Designing a minibinder against a bacterial DUF1805 protein

A phenylalanine on a strand marks this site on the target, a bacterial DUF1805 domain-containing protein. Leucines and isoleucines accompany it, along with charged and polar side chains.

Target sequence: MVLVGINYNYTKESEKMNWNNLSKERIELGLPLLIVKGSKGFLACGYINAETCNKTNEACAIVSGVKTHNDMVNAEIKIVSKKAEELGVKVGMKGQAALELFR

Starting binder sequence: SEEEMWRLIREFERFYSERDAEKAAEAFLRILKEYIELKDKYGPDDPEVQEFKSFIIVFAREMAELEKNS

This is the structural model for those sequences.
Amino acid sequence: MVLVGINYNYTKESEKMNWNNLSKERIELGLPLLIVKGSKGFLACGYINAETCNKTNEACAIVSGVKTHNDMVNAEIKIVSKKAEELGVKVGMKGQAALELFR
Amino acid sequence: SEEEMWRLIREFERFYSERDAEKAAEAFLRILKEYIELKDKYGPDDPEVQEFKSFIIVFAREMAELEKNS
Repeated sequence: MVLVGINYNYTKESEKMNWNNLSKERIELGLPLLIVKGSKGFLACGYINAETCNKTNEACAIVSGVKTHNDMVNAEIKIVSKKAEELGVKVGMKGQAALELFR
Repeated sequence: SEEEMWRLIREFERFYSERDAEKAAEAFLRILKEYIELKDKYGPDDPEVQEFKSFIIVFAREMAELEKNS
């Protein structure tokens, strides 16, 4: 999929998502490693294990089946760490909602 | 800090060589978080940030292999 040069027509949907104070990261592997990090916690793809976040005492929420950061904000959370639960993040929540709590 | 990142890189390499999947995963997560902070602070084009990204690519593959075999 060619994503270069799509900014002019597709930005309206991504402009509805507020990315302020969120750090997006994409590392190209066989499937992309995707993270959106806020000040209090982060949303990650299935490369990250929520139990690892429990061991490091960090707030994280895991989504699966995602290929872009926009996919992540629209995906349903599958697993949350204990710290993420303390912030009010829940399984089944949309990634966008979790990011408001992590921001 | 860059110094903390180099410590974490050495820590990951040690746990990977020991086949300690749990500790390697913990180090890898800390590396990812430190990388994001350094990239935000110094920019994606900073030579040391670029070097850290190259380690992350290698470590992600090593972590996947380690988890598959554990």

The binder meets the site mainly through its second helix, with help from its third. All structures and binding changes here are computed predictions, not observations. Each step makes replacements in the reference, the best design so far, and is judged against it.

1. Is replacing leucine 32 to tyrosine worth pursuing for binding? Prediction: no, it binds far worse. On the second helix, Leu32 rests against the target's Leu33 and Ile35. With tyrosine, no reliable bound arrangement emerges. A larger ring with a polar tip probably fits this greasy patch poorly. The starting design remains the reference.

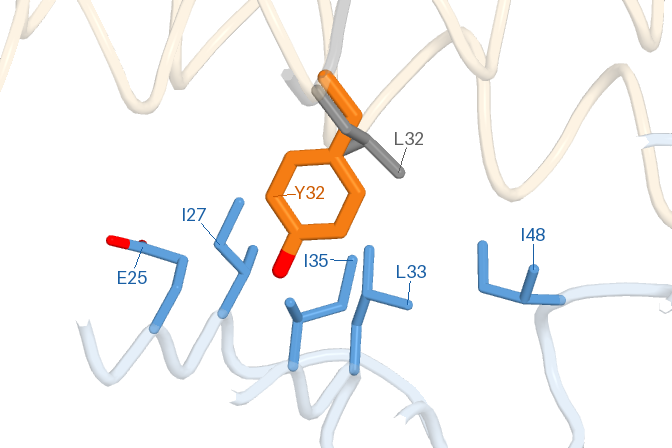
Leucine 32 to tyrosine near target Leu33 and Ile35, with the old side chain gray, the new one orange and target residues blue. Each close-up shows one of several predicted models, with close polar atoms joined by dashes; only those that persist from model to model count as bonds in the text.

2. Is the effect of isoleucine 36 to tryptophan with aspartate 40 to serine enhancing, neutral or detrimental? Prediction: detrimental. Position 36 keeps the target's Ile35 and Lys37 but trades Glu25 for Phe42, while position 40 loses its hydrogen bond to target Ser23. Binder Leu32 also loses its partners, and binder Leu29 leaves target Ile48. The bulky ring may lift the helix, though either replacement could be responsible. Neither is kept.

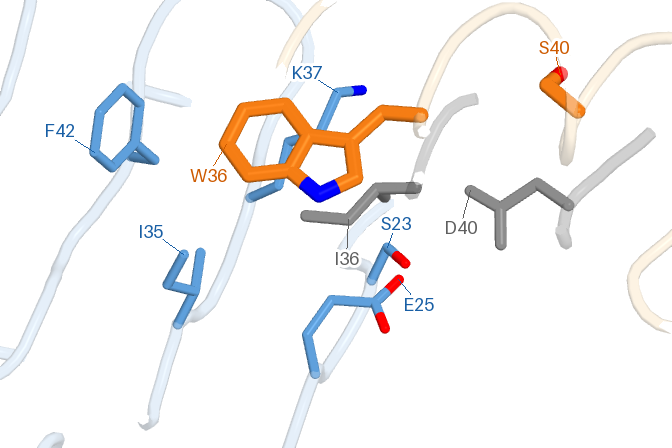
Isoleucine 36 to tryptophan and aspartate 40 to serine, with target Ser23, Ile35, Lys37 and Phe42.

3. Would leucine 32 to tyrosine with aspartate 40 to glutamine make a stronger or weaker candidate? Prediction: much weaker. Again the binder has no dependable placement. Tyrosine did this alone in step 1, so little can be learned about glutamine. The reference stands.

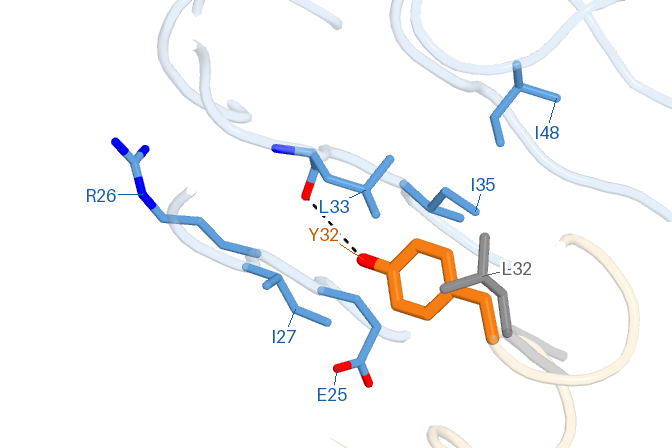
Leucine 32 to tyrosine, with target Ile27, Leu33 and Ile35.

4. Would aspartate 20 to asparagine, lysine 23 to leucine and glutamate 26 to glutamine make the binder better? Prediction: probably, yes. Position 20, in a loop, and position 23, on the second helix, make no lasting target contact before or after. Gln26 lies against the target's Lys55 and Thr56, as glutamate did. Three charges disappear, but the contacts do not explain the gain. This variant becomes the reference.

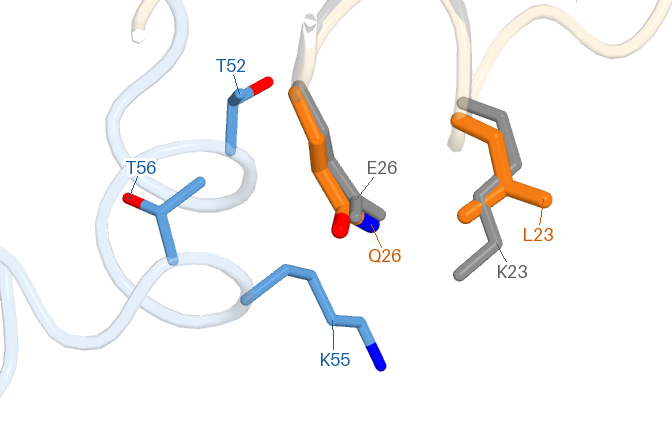
Glutamate 26 to glutamine and lysine 23 to leucine, with target Thr52, Lys55 and Thr56.

5. Is glutamate 22 to aspartate with alanine 64 to isoleucine worth pursuing? Prediction: yes, it binds better. The shorter Asp22 preserves the salt bridge to target Lys55. On the third helix, Ile64 reaches target Tyr47, where alanine had no steady partner. Binder Lys39 loses its packing against target Glu25, and binder Ile57 against target Leu29. The new hydrophobic contact plausibly helps, but it is not tested alone. Both replacements enter the reference.

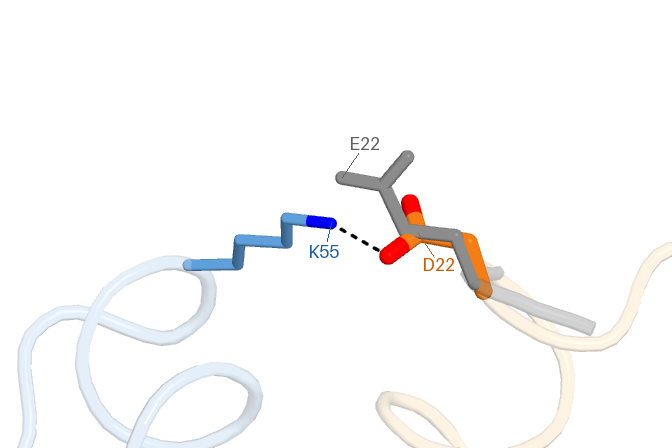
Glutamate 22 to aspartate, with target Lys55.

6. How does lysine 33 to leucine affect affinity? Prediction: it enhances it. This second-helix lysine lies against the target's Lys37 and forms a salt bridge with its Glu58. Leucine gives up the bridge, still touches both residues and adds target Phe42, while binder Leu29 loses target Ile48. Covering the aromatic ring, and removing a positive charge beside Lys37, may outweigh the lost ion pair. The reference now carries Leu33.

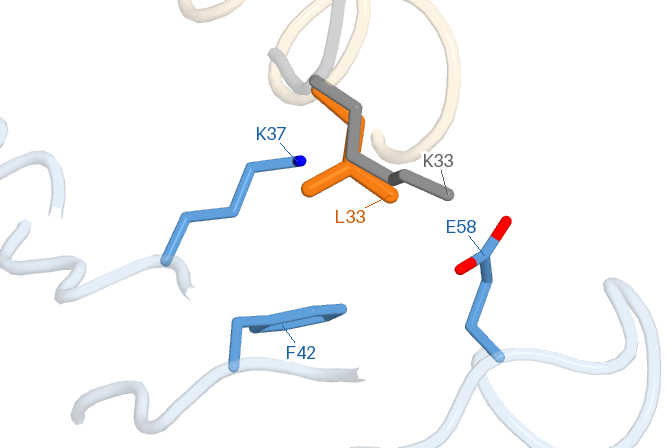
Lysine 33 to leucine, with target Lys37, Phe42 and Glu58.

7. Would aspartate 22 to tyrosine, leucine 33 to histidine and isoleucine 56 to valine give a stronger or weaker candidate? Prediction: far weaker. Tyr22 touches target Lys55 but cannot form the salt bridge. His33 stays on target Phe42 and hydrogen-bonds to Lys37 and Glu58, and Val56 keeps target Ile27. Binder Arg30 loses target Thr56, and binder Ile36 and Glu37 stop packing against target Lys37. The missing bridge and a polar ring beside Phe42 are both suspects. All three replacements are dropped.

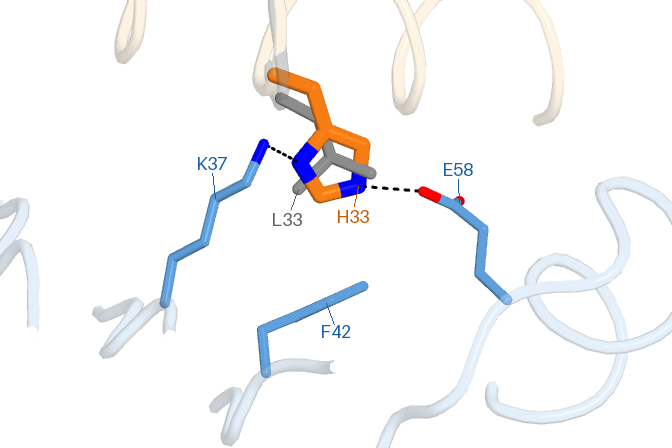
Leucine 33 to histidine, with target Lys37, Phe42 and Glu58.

8. Would isoleucine 57 to threonine, arginine 61 to lysine and lysine 68 to alanine improve the binder? Prediction: probably not; it looks unchanged. All sit on the third helix. Position 57 only grazes the target's Ile27 and Leu29 either way, Lys61 settles on target Leu29, which arginine merely brushed, and position 68 has no steady partner. These contacts seem peripheral, and the reference stays.

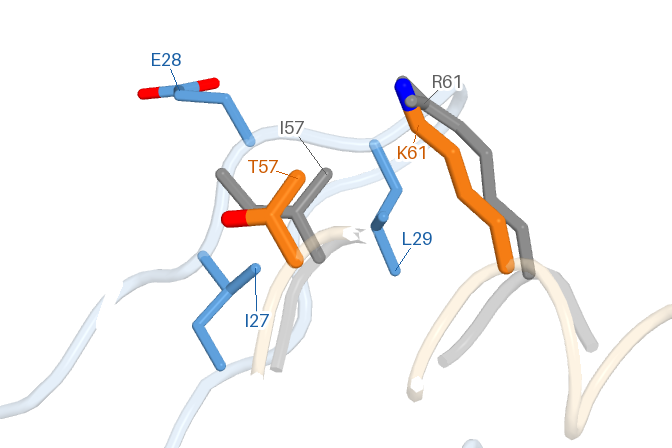
Isoleucine 57 to threonine and arginine 61 to lysine, with target Ile27, Glu28 and Leu29.

9. Is glutamate 4 to arginine with glutamate 37 to aspartate worth pursuing? Prediction: not for binding; it is about the same. Position 4, on the first helix, stays clear of the target. On the second, Asp37 loses glutamate's packing against target Lys37 but retains the salt bridge. Neither is adopted.

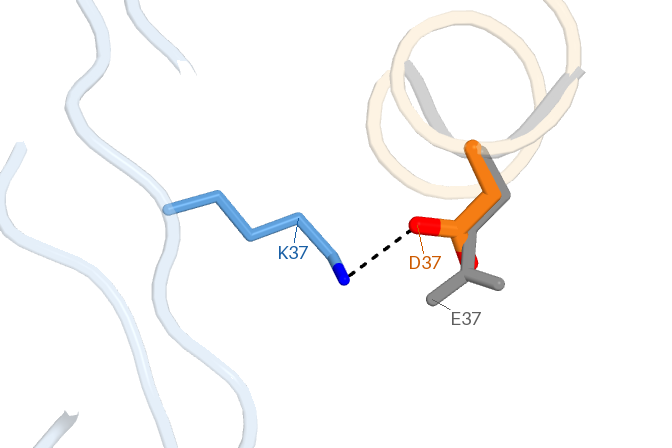
Glutamate 37 to aspartate, with target Lys37.

10. Is glutamate 48 to leucine enhancing, neutral or detrimental? Prediction: neutral. Neither side chain at this third-helix position engages the target, so the added hydrophobic surface apparently has nothing to cover there. The reference holds.

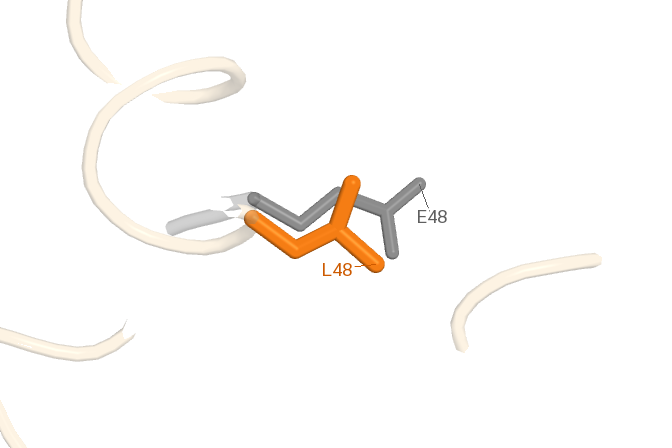
Glutamate 48 to leucine, with no target residue close enough to draw.

11. Would glutamate 37 to aspartate with isoleucine 57 to threonine be stronger or weaker? Prediction: neither; it seems equivalent. Asp37 still pairs with target Lys37, and Thr57, like isoleucine, only skims target Ile27 and Leu29. The pair is set aside.

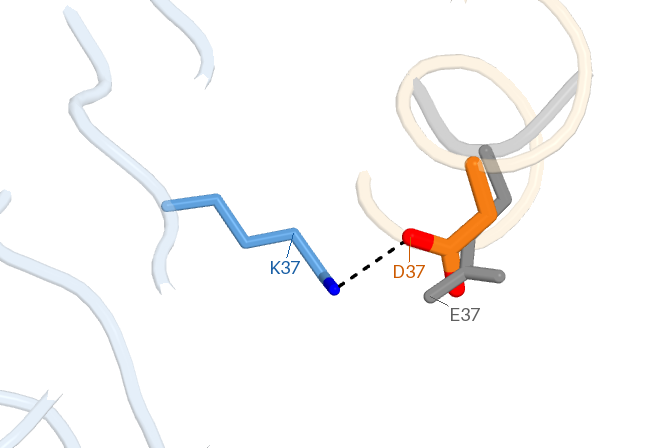
Glutamate 37 to aspartate, with target Lys37.

12. Would glutamate 37 to aspartate with tyrosine 42 to methionine help? Prediction: probably not; binding looks unchanged. The bridge to target Lys37 survives, and position 42, late in the second helix, has no stable target contact with either residue. The reference stays.

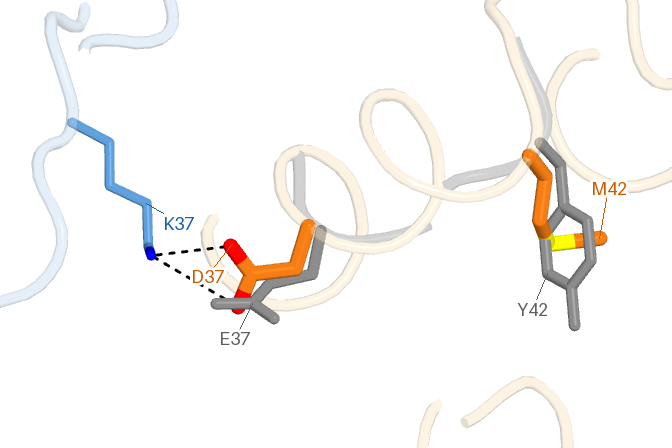
Glutamate 37 to aspartate and tyrosine 42 to methionine, with target Lys37.

13. Is glutamate 34 to serine with glutamate 48 to leucine worth pursuing? Prediction: not for binding, which holds level. Although position 34 lies on the contacting helix, it has no steady target partner before or after, and neither does position 48. Neither replacement is kept.

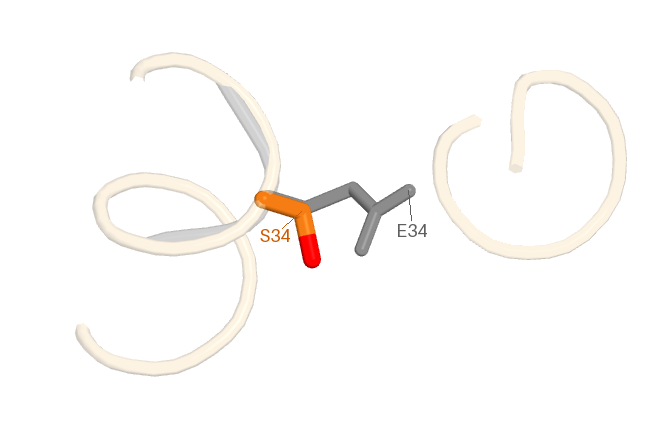
Glutamate 34 to serine, with no target residue close enough to draw.

14. What is the effect of serine 17 to alanine, glutamate 34 to serine and glutamate 48 to leucine? Prediction: neutral. Position 17, on the first helix, stays off the interface like the other two. Binder Leu29 regains target Ile48 without evident benefit, and the reference stands.

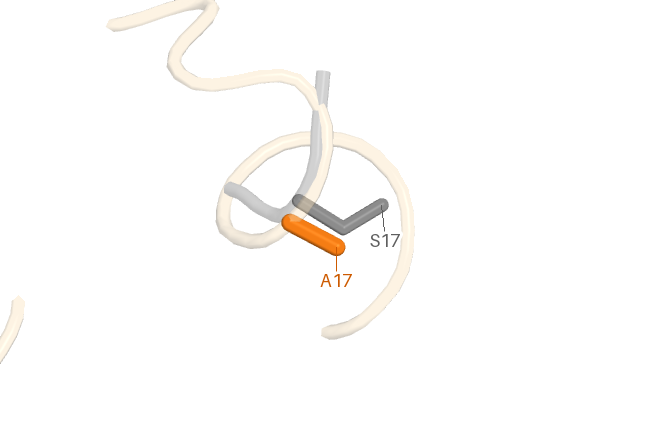
Serine 17 to alanine, with no target residue close enough to draw.

15. Would glutamate 37 to aspartate alone make a stronger or weaker candidate? Prediction: neither, it seems. The salt bridge to target Lys37 persists without the packing, which suggests that the extra length of glutamate adds little. The reference keeps Glu37.

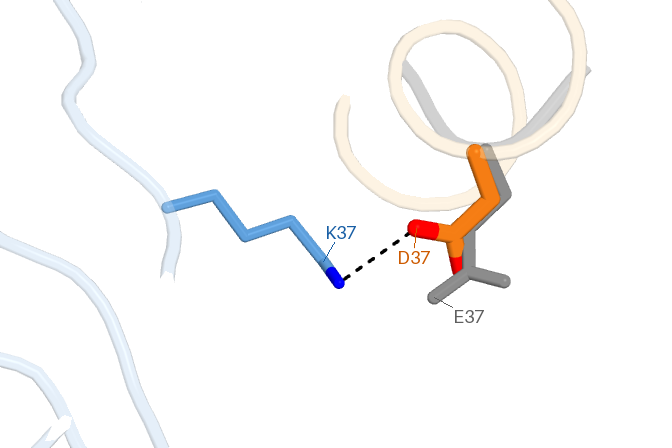
Glutamate 37 to aspartate, with target Lys37.

16. Would leucine 29 to tryptophan, arginine 30 to tyrosine and alanine 60 to isoleucine make the binder better? Prediction: probably not; it looks far worse. On the second helix, Leu29 nestles among the target's Phe42, Thr52, Cys53 and Thr56, and tryptophan adds Ile48 and Glu58. Tyr30 keeps target Thr56, while Ile60 extends from target Leu29 to Leu33 and Tyr47. Yet binder Phe28, Leu32 and Leu33 lose target Leu33, Ile35 and Lys37 respectively, and binder Asp40 nears the like-charged target Glu25. The combined bulk probably shifts the binder, so it is not carried forward.

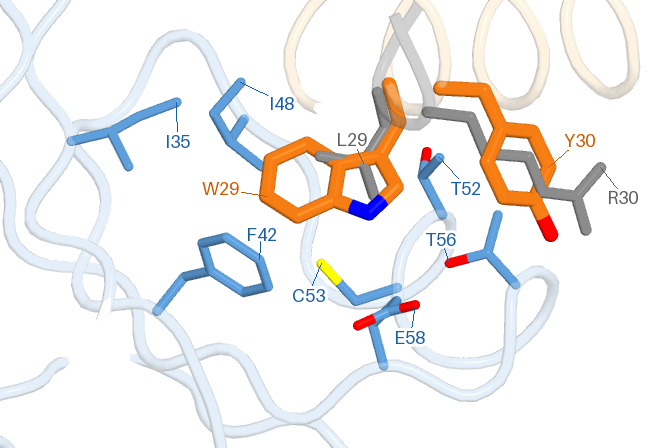
Leucine 29 to tryptophan and arginine 30 to tyrosine, with target Phe42, Ile48, Thr52, Cys53 and Thr56.

17. Is methionine 5 to leucine with glutamate 48 to leucine worth pursuing? Prediction: not for binding; it is essentially unchanged. Position 5, on the first helix, and position 48 remain out of steady contact with the target. The reference holds.

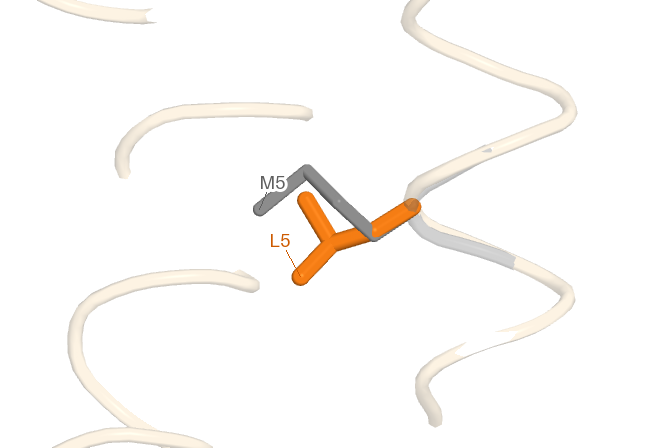
Methionine 5 to leucine, with no target residue close enough to draw.

18. Is isoleucine 56 to valine with isoleucine 57 to threonine enhancing, neutral or detrimental? Prediction: neutral. Val56 keeps target Ile27, and Thr57 now rests on it too. Binder Arg61 gains packing on target Leu29 and a hydrogen bond to the backbone of Glu28. This tolerance makes valine an unlikely main cause of the loss in step 7. The reference stays.

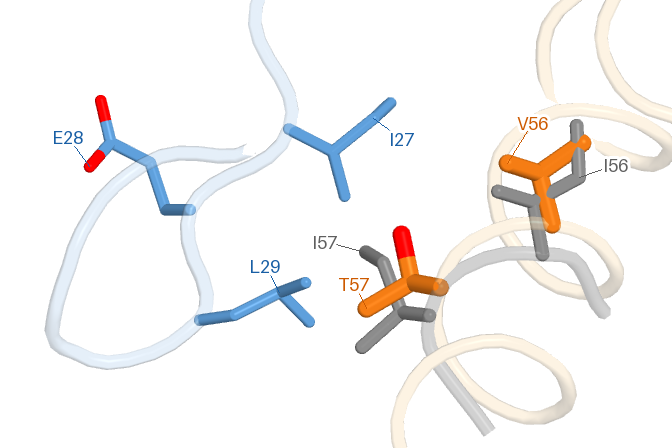
Isoleucine 56 to valine and isoleucine 57 to threonine, with target Ile27, Glu28 and Leu29.

19. Would leucine 29 to phenylalanine with aspartate 40 to glutamate be stronger or weaker? Prediction: much weaker. Phe29 keeps leucine's partners and adds target Ile48 and Glu58. Glu40 retains the hydrogen bond to target Ser23 and packs against it, but binder Glu37 loses target Lys37, salt bridge included. As in step 16, a ring at position 29 may be too large, though it is never tested alone. Neither replacement is kept.

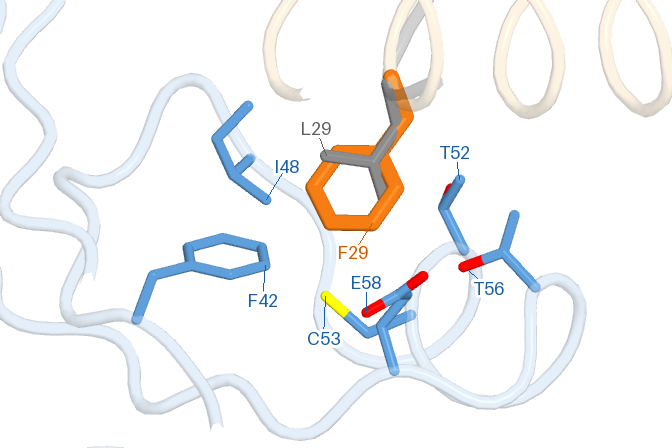
Leucine 29 to phenylalanine, with target Phe42, Ile48, Thr52, Cys53, Thr56 and Glu58.

The best design is the reference from step 6, carrying Asn20, Asp22, Leu23, Gln26, Leu33 and Ile64. It is predicted to bind far better than the start, with a confidently modelled interface.

Final binder sequence: SEEEMWRLIREFERFYSERNADLAAQAFLRILLEYIELKDKYGPDDPEVQEFKSFIIVFAREMIELEKNS

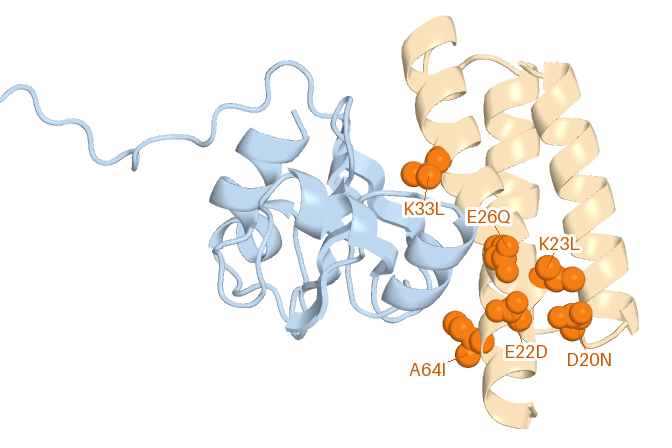
The whole final complex, with the target pale blue, the binder pale orange and side chains that differ from the start as orange spheres.

The predictions favor medium-sized aliphatic side chains along the binder's second helix: Leu29 and Leu33 against target Phe42, and Leu32 and Ile36 against target Ile35. Binder Phe28 covers target Leu33, and the third helix adds Ile56 on target Ile27, Ala60 on target Leu29 and Ile64 on target Tyr47.

Around this core, the favored design matches the target's polar groups. Binder Asp22 and Glu37 pair with target Lys55 and Lys37, with either acid tolerated at position 37. Binder Lys39 pairs with target Glu25, and Asp40 hydrogen-bonds to target Ser23.

The predictions argue against tyrosine at binder position 32 and, less firmly because other replacements accompany them, against rings at 22, 29, 33 and 36. Changes away from the interface mostly leave predicted binding as it is, and extra contacts from bulky side chains can come at the expense of their neighbors.